Engineer: The target is the Immunity protein 52 domain-containing protein from an Alphaproteobacteria bacterium.

Target sequence: MSNLKVIGRWGPRQEDLGACAERAAHLLRRLQPLHPAYACWYEKGMSRSQAMEHPIEEFTGERLRPLLAKRKGQGVDKLNPYGFTGGAWNGATSDDESVSFSSRAGATGKRFIWNSVEVRLPDECVSEPITTPDGIKPVLAAVIAAYEPDWGAVTNLLLSDANHDLRLKQKGYPGWMTWLRGPVLPVDGLGDDATVEPFEGGALITLGQRPMHHDNPEDIARIRDAWLKLREAGYPL

Starting minibinder: MKYFFDVEIDEEELDEKVDDDGVAERILQLKERINELFDPKEKQRLAKMLKKAIKSGNPEERIKILEEVEKEVEKKEKQ

Analyst: All structures and binding outcomes here are computational estimates, and none has been measured.

Engineer: What happens with F4N and F5G in the binder's N-terminal loop?

Analyst: The calculation disfavors them. F4 lies against target S47, R48 and W89 and makes a backbone hydrogen bond to G45, while F5 covers target M46. N4 finds no stable partner, G5 only grazes the surface, and the pose shifts. Losing the aromatic rings probably costs useful packing.

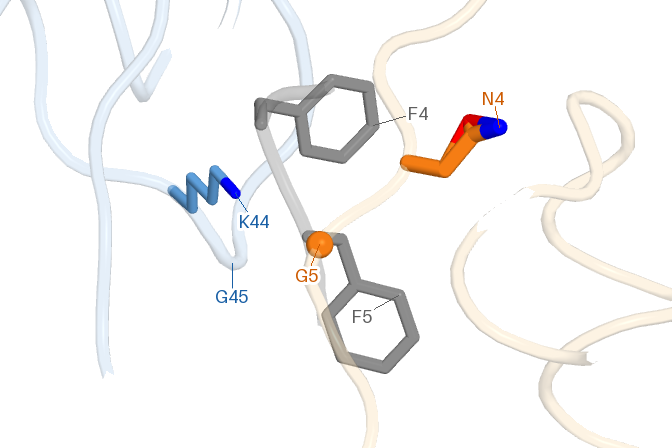
F4N and F5G near target K44 and G45, with the old binder overlaid on the new pose, old side chains gray, new ones orange and target residues blue. In every panel, a dashed line is a polar contact in that particular model; the text goes by what most predictions agree on, which may be fewer bonds.

Engineer: Back on the starting design, what about K2F, Y3F and F4H?

Analyst: This step is disfavored too. H4 keeps the contacts of F4, and F3 reaches target W89, but position 2 loses its backbone hydrogen bond to target D95. No single substitution can be blamed.

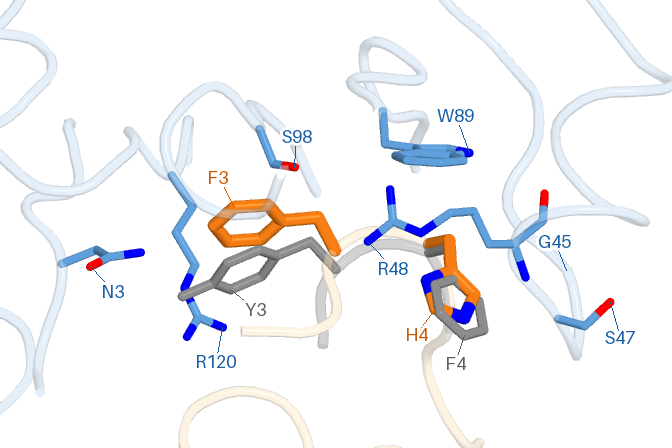
Y3F and F4H among target G45, S47, R48, W89, S98 and R120.

Engineer: And D6N in the loop, with E11L and D15G in helix 1?

Analyst: They are strongly disfavored. The binder gives up salt bridges from D6 to target K44, E11 to target R104, and D15 to target K110 and R111. This basic surface appears to need acidic partners.

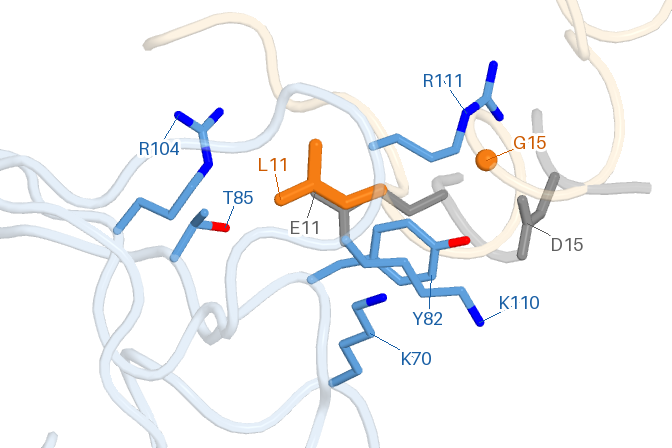
E11L and D15G near target Y82, R104, K110 and R111.

Engineer: How do Y3F and F5Y fare?

Analyst: The calculation is essentially indifferent, so the starting design remains the current lead. F3 still meets target D95, S98 and R120, adding S100, and Y5 still covers target M46. The ring hydroxyls seem to matter little in this arrangement.

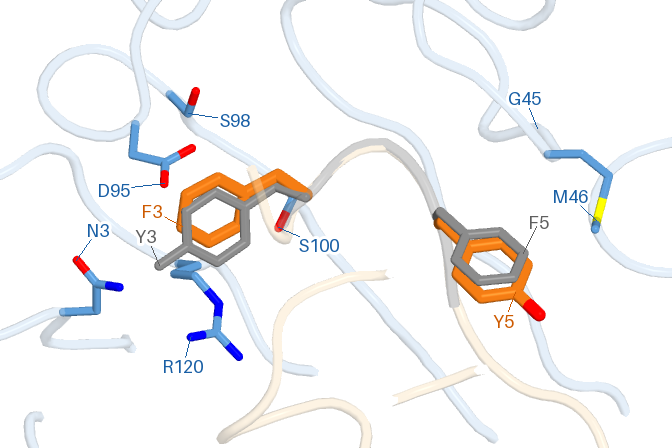
Y3F and F5Y beside target M46, D95, S98, S100 and R120.

Engineer: What about F5R, with R33S in helix 2 and E77L in helix 4?

Analyst: This combination is favored and becomes the current lead. E77 sat near the like charge of target D161, whereas leucine removes that repulsion and rests against target L157, L158 and D161. S33 gives up the salt bridge to target D161.

The binder's loop also rearranges. R5 bonds backbone to backbone with target G45, F4 takes over target M46, and Y3 moves to target S47, R48 and W89. Either region could supply the gain.

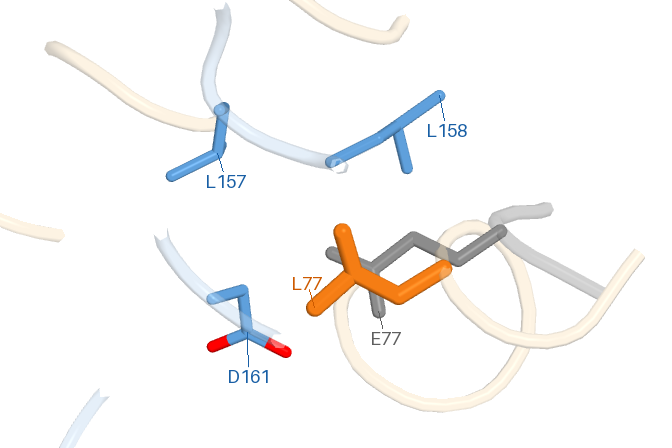
E77L beside target L157, L158 and D161.

Engineer: From that lead, what do Y3K and E8D do?

Analyst: The calculation strongly disfavors them, and the pose shifts. Lysine loses the tyrosine's contacts with target S47, R48 and W89 and its backbone bond to G45, suggesting that this site prefers a ring. The shorter D8 also loses a hydrogen bond to target T85.

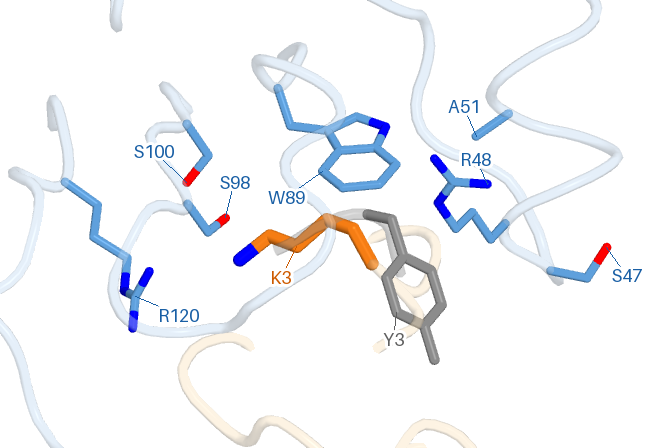
Y3K near target S47, R48 and W89.

Engineer: How about F4L, D21E and E36D?

Analyst: They are heavily disfavored, conservative as they look. L4 still touches target M46, but E21 trades a salt bridge with target R111 for contact with F112. D36 loses hydrogen bonds to target S2 and the L157 backbone, and now pairs with target R120 as well as K5, close to acidic E118. Side-chain length may matter, though these contacts don't clearly explain so large a drop.

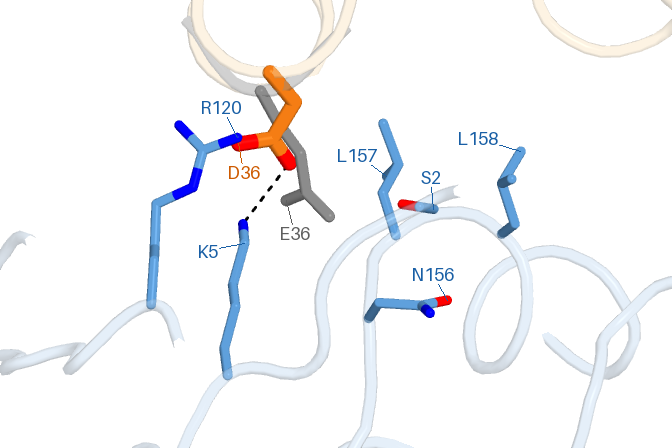
E36D among target S2, K5, R120 and L157.

Engineer: What comes of F4D, D6G and S33Y?

Analyst: That step is disfavored by a wide margin. D4 leaves the hydrophobic target M46, and G6 loses both the salt bridge to target K44 and the hydrogen bond to S102. Y33 gains a hydrogen bond to target D161, but the loop losses probably outweigh it.

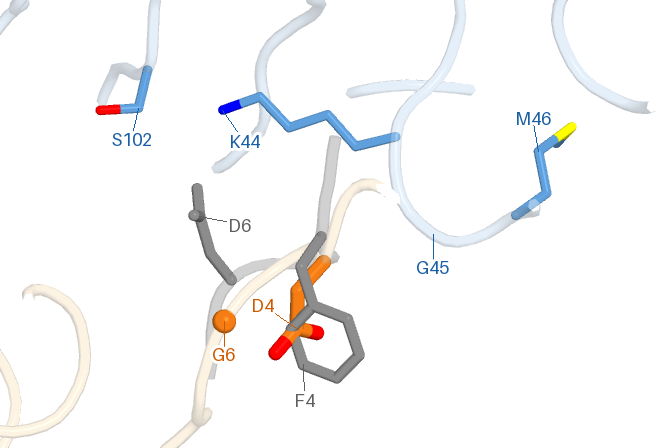
F4D and D6G near target K44, G45, M46 and S102.

Engineer: And E32Y, E36R and L37Y, around the end of helix 2?

Analyst: The calculation disfavors them. Y32 hydrogen-bonds to target K5 and E118, and position 36 switches its salt bridge from target K5 to E118. However, Y37 loses target L158, and binder D6 loses target K44 and S102. New local bonds may come at a price elsewhere.

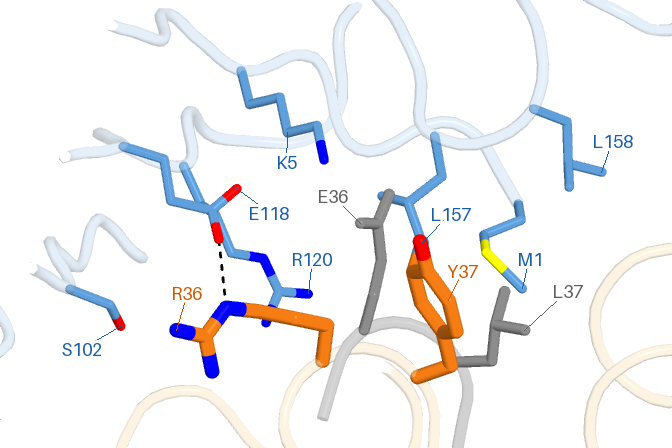
E36R and L37Y near target K5, E118, R120, L157 and L158.

Engineer: What about D21E with L77R?

Analyst: The pair is disfavored. E21 keeps the salt bridge to target R111 this time. R77 gains one with target D161 but leaves L157, which hints that hydrophobic contact is worth more here than charge pairing.

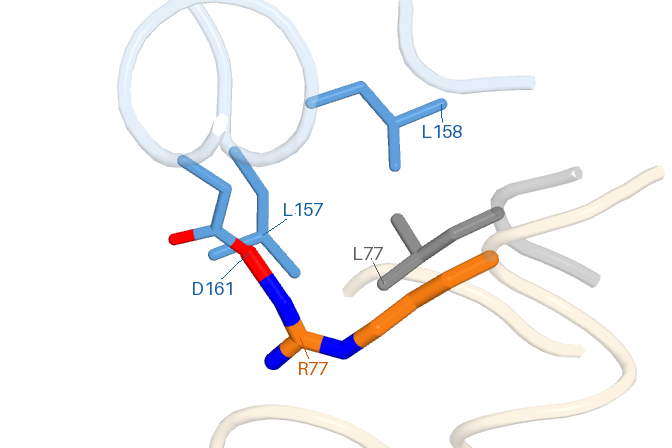
L77R beside target L157, L158 and D161.

Engineer: How do D15E, L37I and L77K compare with the current lead?

Analyst: They are also disfavored. E15 still touches target Y82 but loses the hydrogen bond to it and the salt bridges to K110 and R111, so charge alone seems insufficient. I37 comes away from target L157 and L158. K77, like arginine, pairs with target D161 and abandons L157.

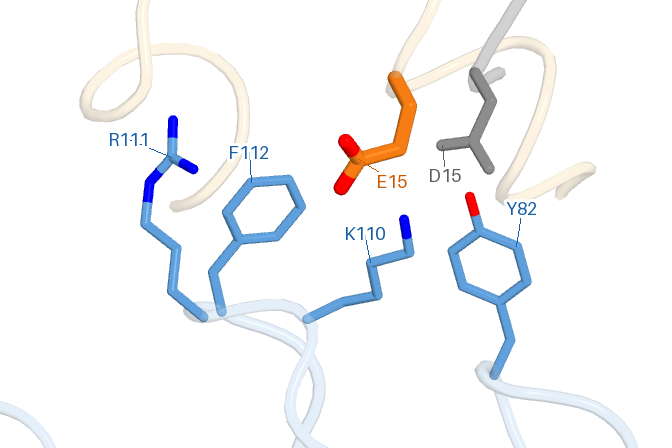
D15E near target Y82, K110, R111 and F112.

Engineer: What do Y3G and L77E give?

Analyst: A strongly disfavored design with a shifted pose. G3 retains the backbone bond to target G45 but has no side chain to offer S47, R48 and W89. E77 keeps only target L158. Lost packing at both sites is a plausible cause.

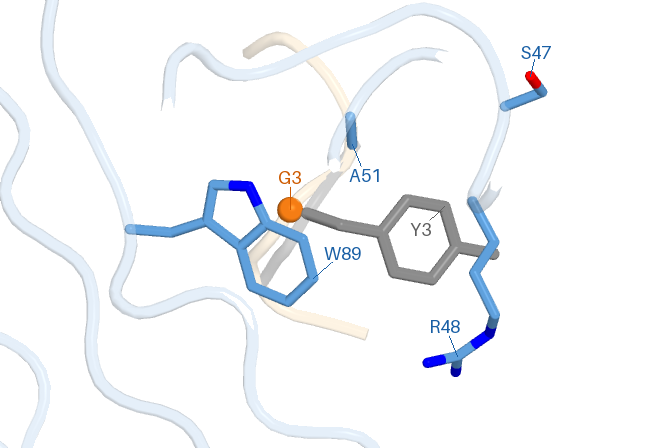
Y3G beside target S47, R48, A51 and W89.

Engineer: And E11V with E25D?

Analyst: The calculation sharply disfavors this step, and the pose moves again. Valine gives up the salt bridges to target K70 and R104 and the contact with Y82. D25 exchanges target K169 for R167 as its salt-bridge partner, so position 11 is the likelier cause, though it isn't isolated.

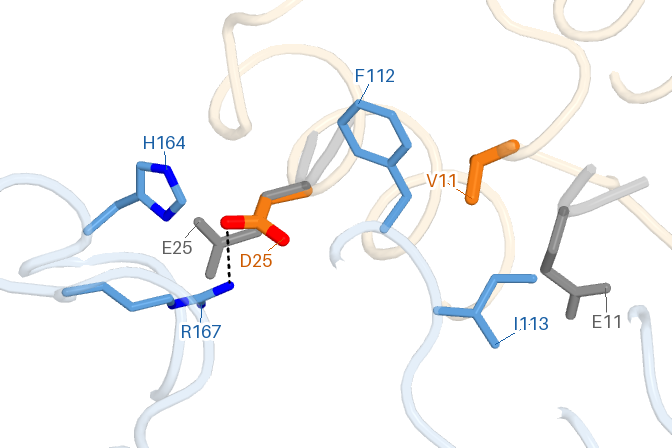
E11V and E25D near target F112, I113 and R167, with the old binder overlaid on the new pose.

Engineer: What happens with D19K and S33R?

Analyst: They are favored, and both carry forward into the current lead. Serine only brushed target L157, while the restored arginine reaches target D161 for a salt bridge, now with binder L77 in place. Loop position 19 hardly contacts target R111 before or after, so R33 is the more plausible contributor. Binder E11, E25 and L28 also gain contacts with target N80, F112 and Y82, respectively.

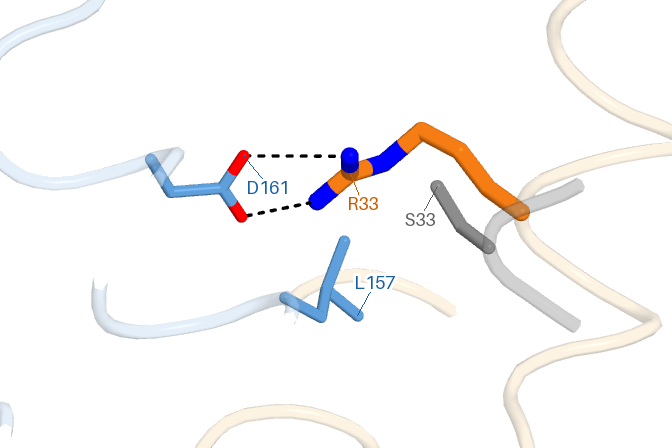
S33R beside target L157 and D161.

Engineer: On that design, what about D15Q, V18W and F38V?

Analyst: These substitutions are strongly disfavored. Neutral Q15 loses target Y82 and the salt bridges to K110 and R111, bonding instead to the R111 backbone. W18 loses the backbone hydrogen bond that valine made to target R111, and V38 only skims target M1, where phenylalanine rested. Disruption around target R111 probably accounts for much of this.

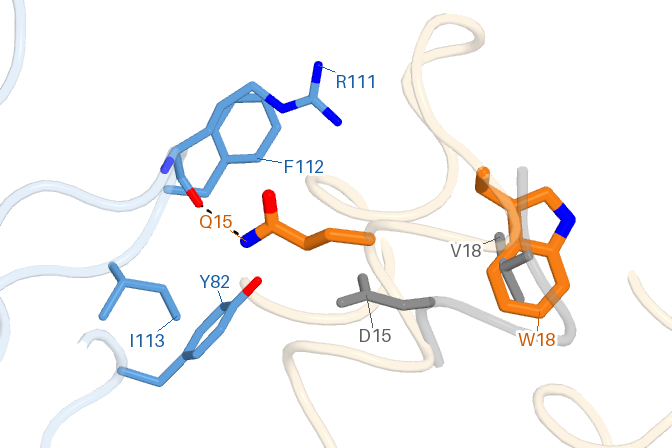
D15Q and V18W near target Y82, R111, F112 and I113, with the old binder overlaid on the new pose.

Engineer: How do R5P and L77F fare?

Analyst: The calculation disfavors them. Proline, which has no backbone NH, loses the hydrogen bond to target G45, and neighboring binder D6 loses its salt bridge to target K44. F77 meets target L158 instead of L157, so shape may matter there as well as hydrophobicity.

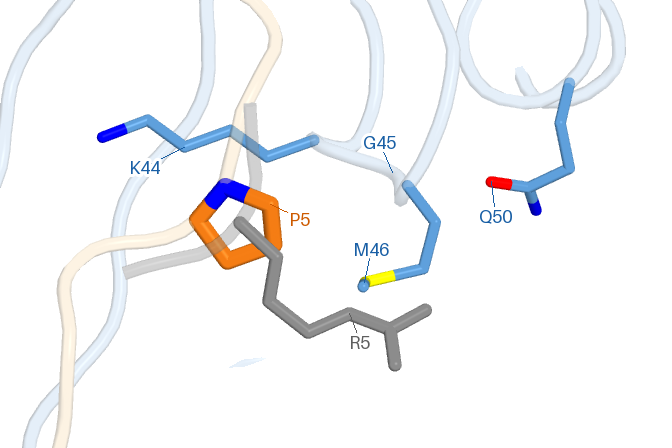
R5P beside target K44, G45 and M46.

Engineer: And R5I and D21Q, with Q44I in helix 3?

Analyst: That set is heavily disfavored. I5 and I44 both contact target M46, but the backbone bond from position 5 to target G45 disappears, the pose shifts, and binder K2 leaves target S98 and V99. Q21 holds target R111 by hydrogen bonds instead of a salt bridge. The added hydrophobic contact apparently fails to compensate.

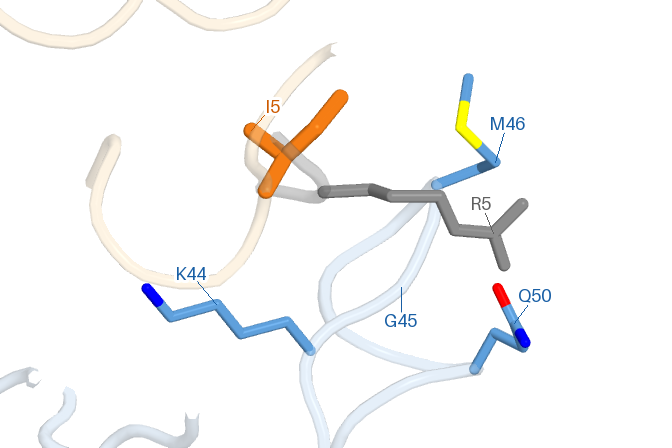
R5I near target K44, G45, M46 and Q50.

Engineer: Which design comes out best overall?

Analyst: The lead from the D19K and S33R step, which the calculation strongly favors over the start, with a confidently predicted interface. Its net substitutions are F5R, D19K and E77L, since position 33 returns to arginine.

Final sequence: MKYFRDVEIDEEELDEKVKDDGVAERILQLKERINELFDPKEKQRLAKMLKKAIKSGNPEERIKILEEVEKEVEKKLKQ

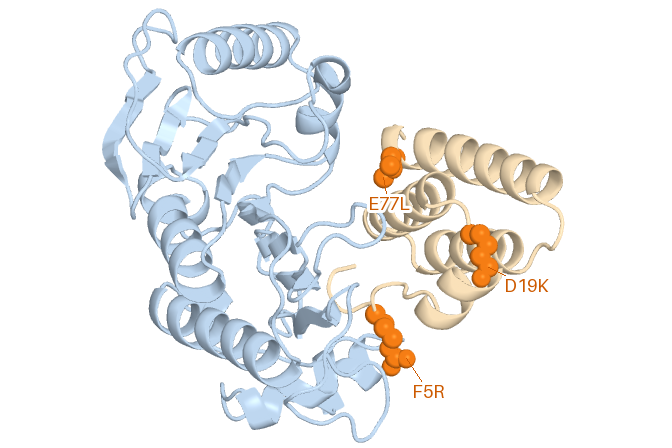
The final complex, with the target pale blue, the binder pale orange and side chains that differ from the start as orange spheres.

Engineer: What does this target want from a binder?

Analyst: The substitutions come in groups, so individual preferences are inferred. In the binder's N-terminal loop, the predictions favor an aromatic ring against target S47, R48 and W89, supplied by Y3, and a hydrophobic residue on target M46, supplied by F4. Positions 3 and 5 make backbone bonds to target G45, and K2 lies along target S98 and V99.

They also favor acids of suitable length facing basic residues: binder D6 for target K44, E11 for target K70 and R104, D15 for target K110 and R111, D21 for target R111, and E36 for target K5 and R120. At the target helix bearing L157 and D161, the preferred pairing is binder L77 for hydrophobic contact and R33 for the salt bridge.

The predictions disfavor designs that strip the loop of its rings, neutralize or resize those acids, put proline or isoleucine at position 5, or replace L77 with a charged residue or phenylalanine.